# Substitutions in a minibinder against a Muribaculaceae helix-turn-helix protein

The surface this binder covered was mostly helical, with hydrophobic side chains lying among charged ones. It belonged to a helix-turn-helix domain-containing protein from Muribaculaceae, and the sequence used may represent just one domain.

Target sequence: MRKFKGVAEPLGTGLSHEETLLLLNAGYDVGEIAATKGIKERTVYGHIAGLIRDDKLSDFSSVITREQYLRVMAVAKENPEEMYTILADEMPPGLPGVALAISDYLLRQKDK

Starting binder, 66 residues: MSKNERLAKYMNPSELESLISFIIRVAARKGPKELRAAIAEVRELIRIWRRIKADNPDADDDDADQ

Structure prediction before any mutation:
Amino acid sequence: MRKFKGVAEPLGTGLSHEETLLLLNAGYDVGEIAATKGIKERTVYGHIAGLIRDDKLSDFSSVITREQYLRVMAVAKENPEEMYTILADEMPPGLPGVALAISDYLLRQKDK
Amino acid sequence: MSKNERLAKYMNPSELESLISFIIRVAARKGPKELRAAIAEVRELIRIWRRIKADNPDADDDDADQ
């Protein structure tokens, strides 16, 4: 990925998350976003996890398959302390972090 | 290598934040004893993570677009 154009973005952290959100809303999947931005898929998953933590993303259908989602729910129920380790053996780098964010989000919704 | 050291070596800041938030929220729903234990666990994980990342700064892509 290219550096910022001639104007340096102060941190790219917040801007990078908003760019990822715009591309998700335009229908791009994780691989397409990564290719477009010239970054790793793991980084895109990191942006998505942050968006979920900040309540900016609640439609996960383009990020995680239904089968993966059901697996996340099963692990969160049965073995939450090992969730990252279990999912890291089954999912691409970065997706276990998204799964943790989704699981946390769902618990927050129940507390409302 | 301990479990916390393995996690710390592989996790970036976004993954760590998601993990600690989830650990704390699960424990809070169980009760105050469980919550106190989870807080202690999280503090130790963060301490180890900071030490490992300070000793081995790498290019984990936790939003470094430079």

All structures were modeled, so read every effect on binding as a prediction rather than a measurement. Each design was made from, and compared with, the best one so far, called the parent. Substitutions always refer to the binder.

## Y10K

Y10, in helix 1, hydrogen-bonded through its backbone to target R42. With Y10K, predicted affinity went up, and this design became the parent. Lysine kept the bond and also rested against target Y84, while the pose shifted. Its flexible chain may have fitted there more easily than a ring.

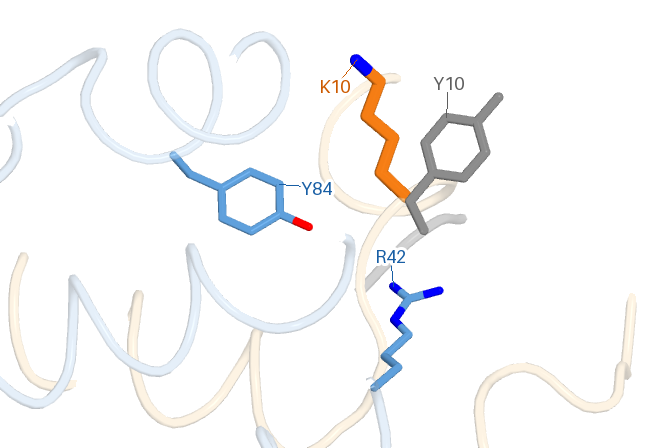
Y10K, with the old side chain gray, the new one orange, and target R42 and Y84 blue. Throughout, dashed lines are the polar contacts of just the one model drawn; the description keeps to bonds found in a majority of the models.

## E15I

E15, in helix 2, formed a salt bridge with target R42 and hydrogen bonds with target Y84 and the G94 backbone. The binder carrying E15I fell far below the parent in predicted binding and was dropped. It could not be placed reliably, probably because isoleucine can make none of those polar interactions.

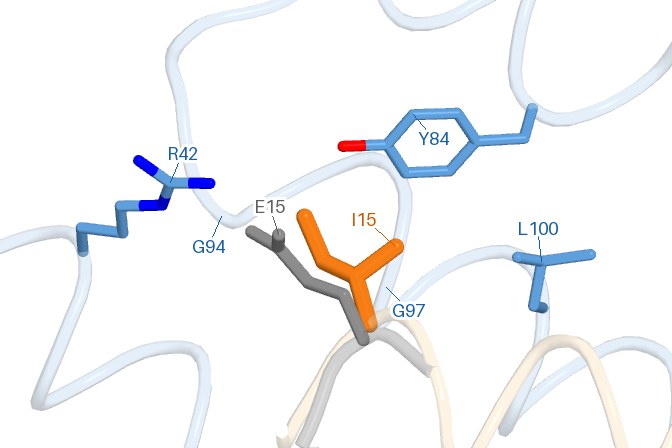
E15I laid onto the parent's pose, near target R42, Y84 and G94.

## L7Q/K10V/L19Q

L7 and K10 in helix 1 touched target Y84, and L19 in helix 2 touched target L100. Together, the substitutions weakened predicted affinity, so the parent stayed. Those contacts survived, and Q7 added a hydrogen bond to target T85. Polar glutamines may have suited the hydrophobic surface less well, but no single substitution could be blamed.

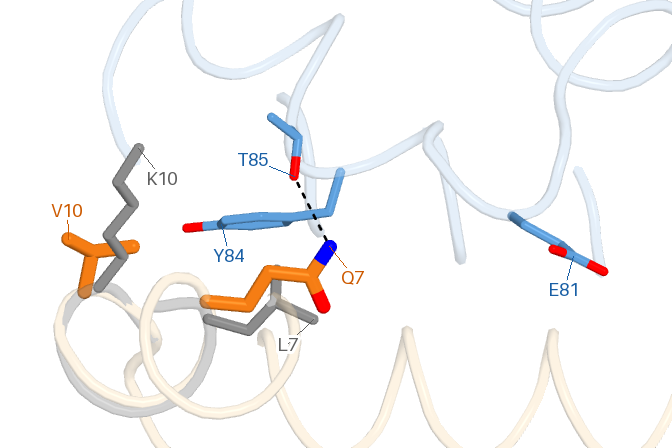
K10V and L7Q with target E81, Y84 and T85.

## F22M

F22, in helix 2, nestled among target P80, M83, L100, S103, D104 and L107. For F22M, computed affinity went down, and phenylalanine was retained. Methionine lost touch with P80 and M83, and the pose shifted, suggesting that the broad ring filled this site better.

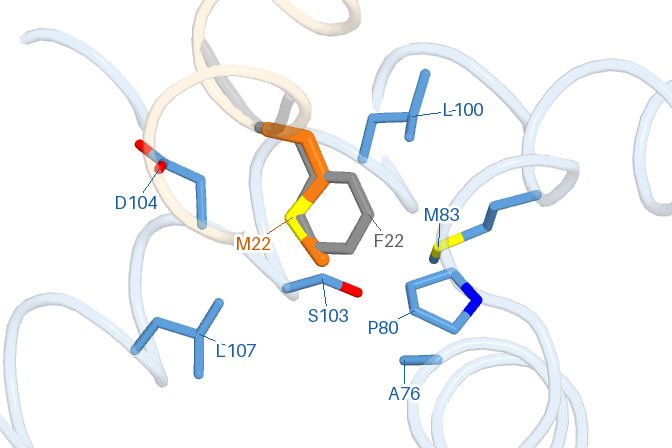
F22M among target P80, M83, L100 and L107.

## R25V

R25, in helix 2, formed a salt bridge with target D104 and lay along target L107 and R108. The R25V binder greatly underperformed the parent in modeled binding and was set aside. No dependable pose emerged. Arginine's charge and reach likely outweighed any repulsion from R108.

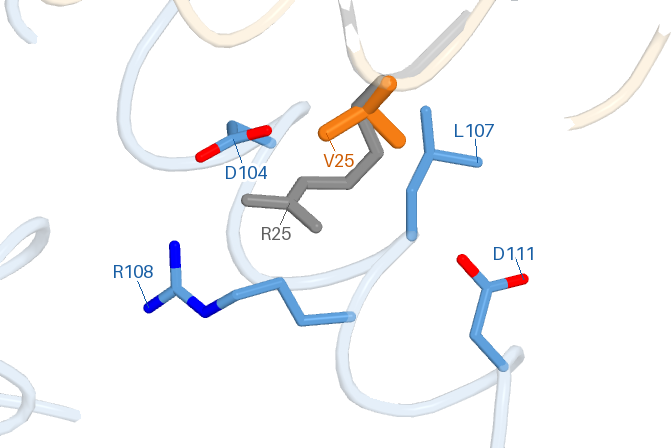
R25V laid onto the parent's pose, beside target D104, L107 and R108.

## S18F

S18, in helix 2, hydrogen-bonded to target R53 and the G97 backbone and touched target L100. S18F sharply weakened predicted affinity and was not kept. The binder's placement became uncertain, plausibly because a large ring crowded this close approach and removed the bonding hydroxyl.

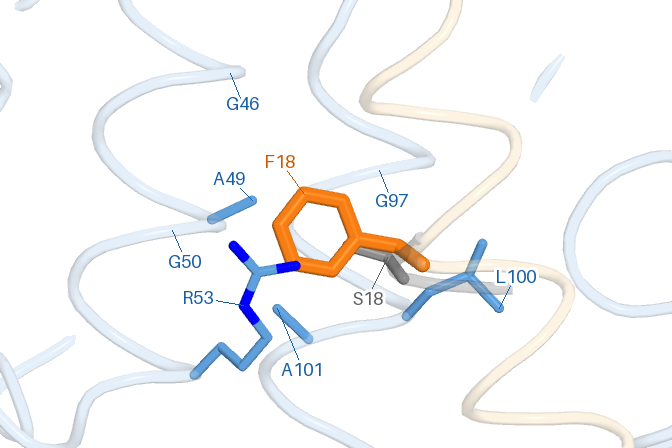
S18F with target R53, G97, L100 and A101.

## D65E

D65, in the C-terminal loop, lay against target S16 and H17. With D65E, predicted affinity was about flat, and the parent stood. Glutamate held no lasting contact, which suggested that this packing contributed little.

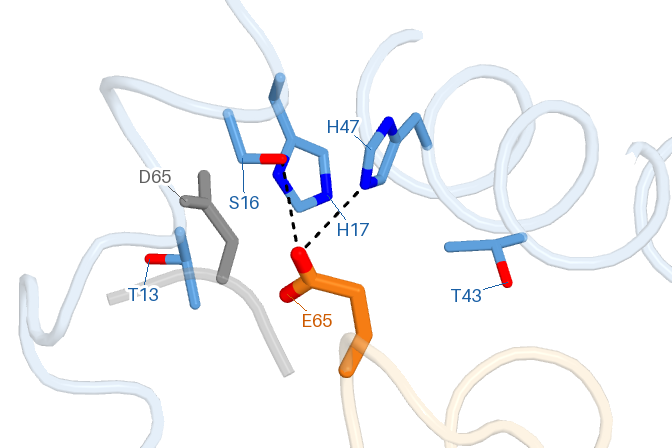
D65E near target S16 and H17, with the parent laid onto the new pose.

## P13A

P13, at the start of helix 2, had no persistent target contact. The binder carrying P13A outperformed the parent in predicted binding and replaced it. Alanine had no such contact either, so contacts did not explain the gain. An effect on the local backbone was one possibility.

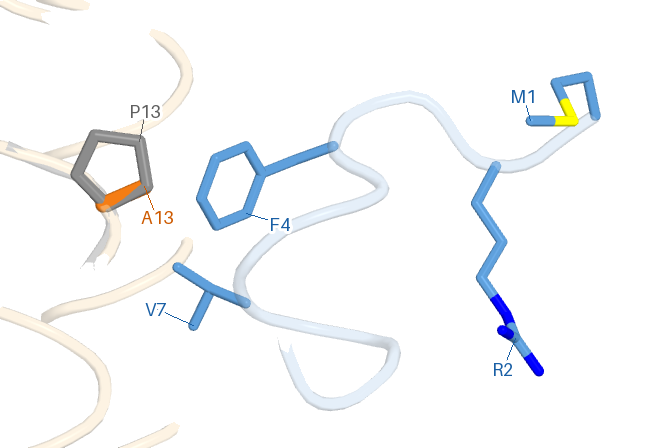
P13A with target M1, R2, F4 and V7.

## M11R/S14N/D62Y

Loop residues M11 and D62 touched target Y84 and T43, respectively, while S14 in helix 2 hydrogen-bonded to target R53 and the G46 backbone. This combination severely weakened computed affinity and was discarded. It gave no trustworthy pose. Crowding at position 14 was a plausible cause, though the substitutions were not tested separately.

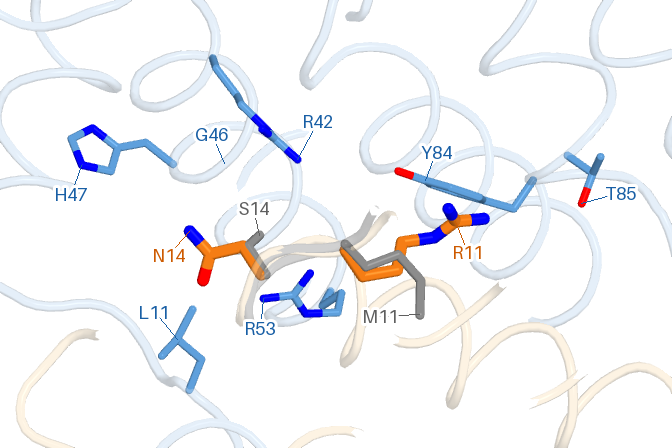
S14N and M11R laid onto the parent's pose, near target G46, R53 and Y84.

## L16F

L16, in helix 2, only grazed target F4. For L16F, predicted affinity fell, so leucine stayed. The ring found no steady partner on the target, although binder E15 gained contact with target G97. The contacts left the decline unexplained.

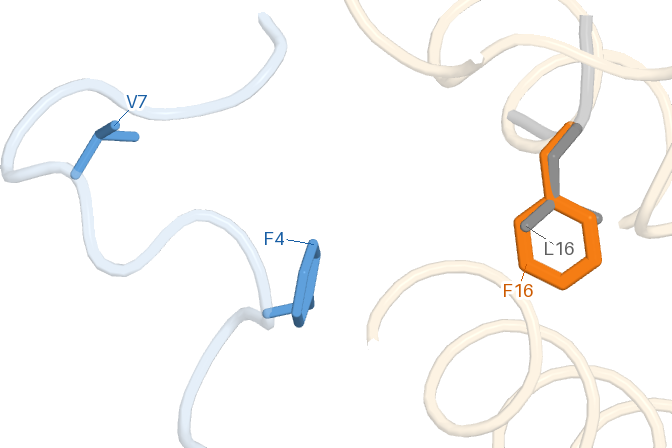
L16F with target F4 and V7.

## M11F/R29Y/R50K

Loop residue M11 touched target Y84, and R50 in helix 3 brushed target F4. R29 in helix 2 lay on target L107 and paired with target D111. The binder carrying all three substitutions trailed the parent by a wide margin in predicted binding and was dropped. Its pose was unresolved. Losing the D111 salt bridge may have mattered, but so may the other changes.

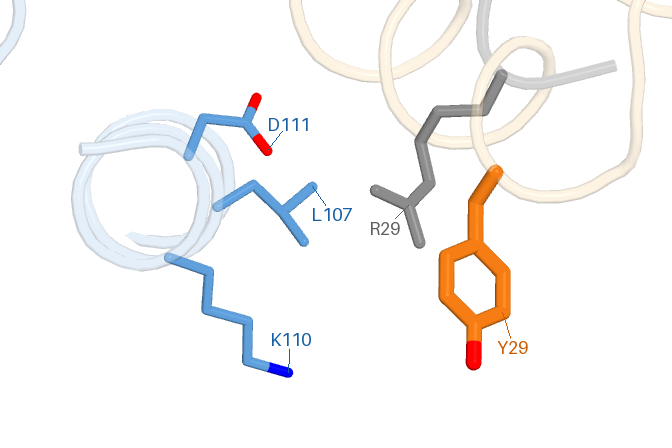
R29Y with target L107, K110 and D111.

## I46Q

I46, in helix 3, rested on target V7. I46Q improved predicted affinity and was carried forward. Glutamine still touched V7, and in a shifted pose binder E17 formed a salt bridge with target R53, while binder D65 hydrogen-bonded to target H47. The benefit may have come from this repositioning.

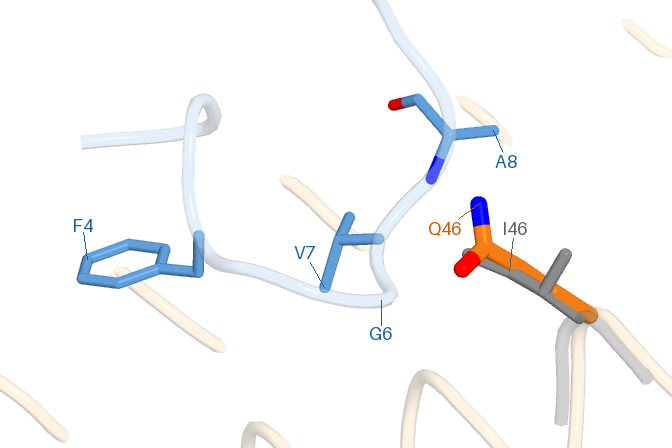
I46Q with target F4, G6, V7 and A8.

## K9R

K9, in helix 1, made no sustained contact with the target. With K9R, computed affinity stayed roughly level, and the parent was retained. Arginine also stayed clear, so exchanging one positive side chain for another probably mattered little.

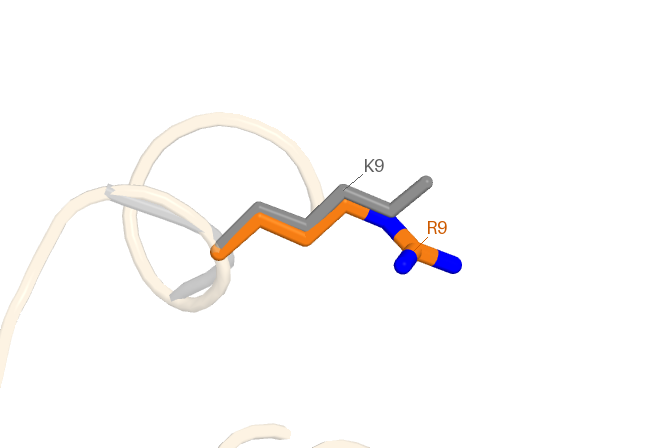
K9R, with no target residue close enough to draw.

## K9R/L19Y/I23T

Of K9 in helix 1 and L19 and I23 in helix 2, only L19 consistently touched the target, at L100. The binder carrying this trio surpassed the parent in predicted binding and succeeded it. Y19 kept the L100 contact, while R9 and T23 remained unengaged. Elsewhere, binder K3 and K30 gained polar interactions with target E81, and binder V26 met target P80. Since K9R alone had been neutral, L19Y or I23T likely contributed, but neither was isolated.

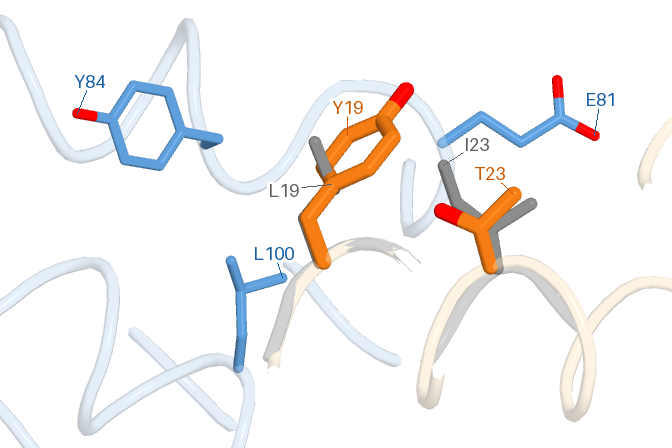
L19Y and I23T with target E81, Y84 and L100.

## S21A

S21, in helix 2, hydrogen-bonded to target D104. S21A left predicted affinity about where it was and was not adopted. Alanine sat against D104 without the bond, which therefore seemed dispensable.

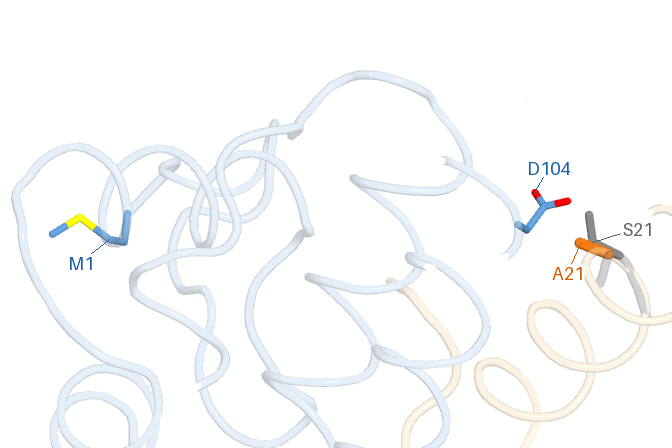
S21A with target M1 and D104.

## N12Y/Y19A/L35K

Loop residue N12 skimmed target R42, Y19 in helix 2 touched target L100, and L35 in helix 3 touched target F4. With these substitutions, predicted affinity dropped, and the parent remained. In a different pose, Y12 and A19 lacked stable contacts, while K35 touched target L22 and formed a salt bridge with target E18. The new pairing apparently did not repay the lost hydrophobic packing, though individual effects could not be separated.

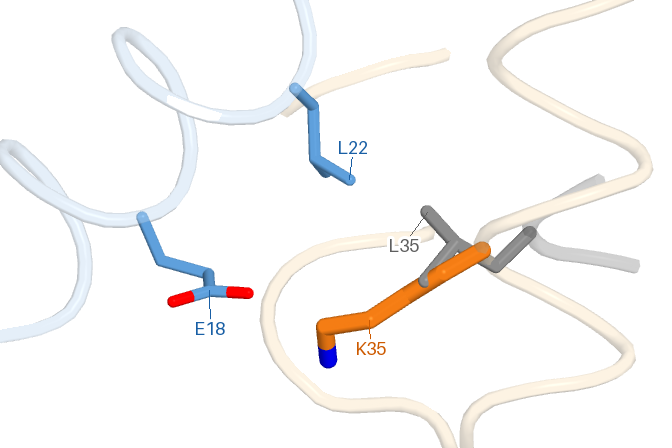
L35K near target E18 and L22, with the parent laid onto the new pose.

## The final design: K9R/Y10K/P13A/L19Y/I23T/I46Q

The best design overall combined Y10K, P13A, I46Q and K9R/L19Y/I23T. It ranked far above the start in predicted binding, and its interface was modeled with confidence.

Final sequence: MSKNERLARKMNASELESYISFTIRVAARKGPKELRAAIAEVRELQRIWRRIKADNPDADDDDADQ

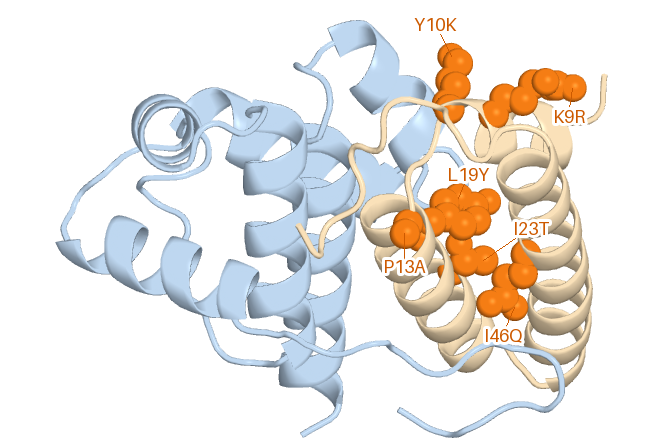
The final complex, with the target pale blue, the binder pale orange, and side chains differing from the start as orange spheres.

## What this target wants from a binder

The predictions favored an interface carried by helix 2: glutamate at 15 for target R42 and Y84, a small hydrogen-bonding residue at 18 for target R53, an aromatic ring at 22 reaching target P80 and M83, and arginine at 25 for target D104. Evidence from combined substitutions, which was less direct, supported serine at 14, arginine at 29, and leucine or tyrosine at 19 against target L100.

Around that core, the models preferred lysine at binder position 10, alanine at 13 and glutamine at 46, and tolerated conservative changes at 9, 21 and 65. They disfavored replacing the charges at 15 or 25 with branched hydrophobic side chains, putting phenylalanine at 16 or 18, and giving up the ring at 22.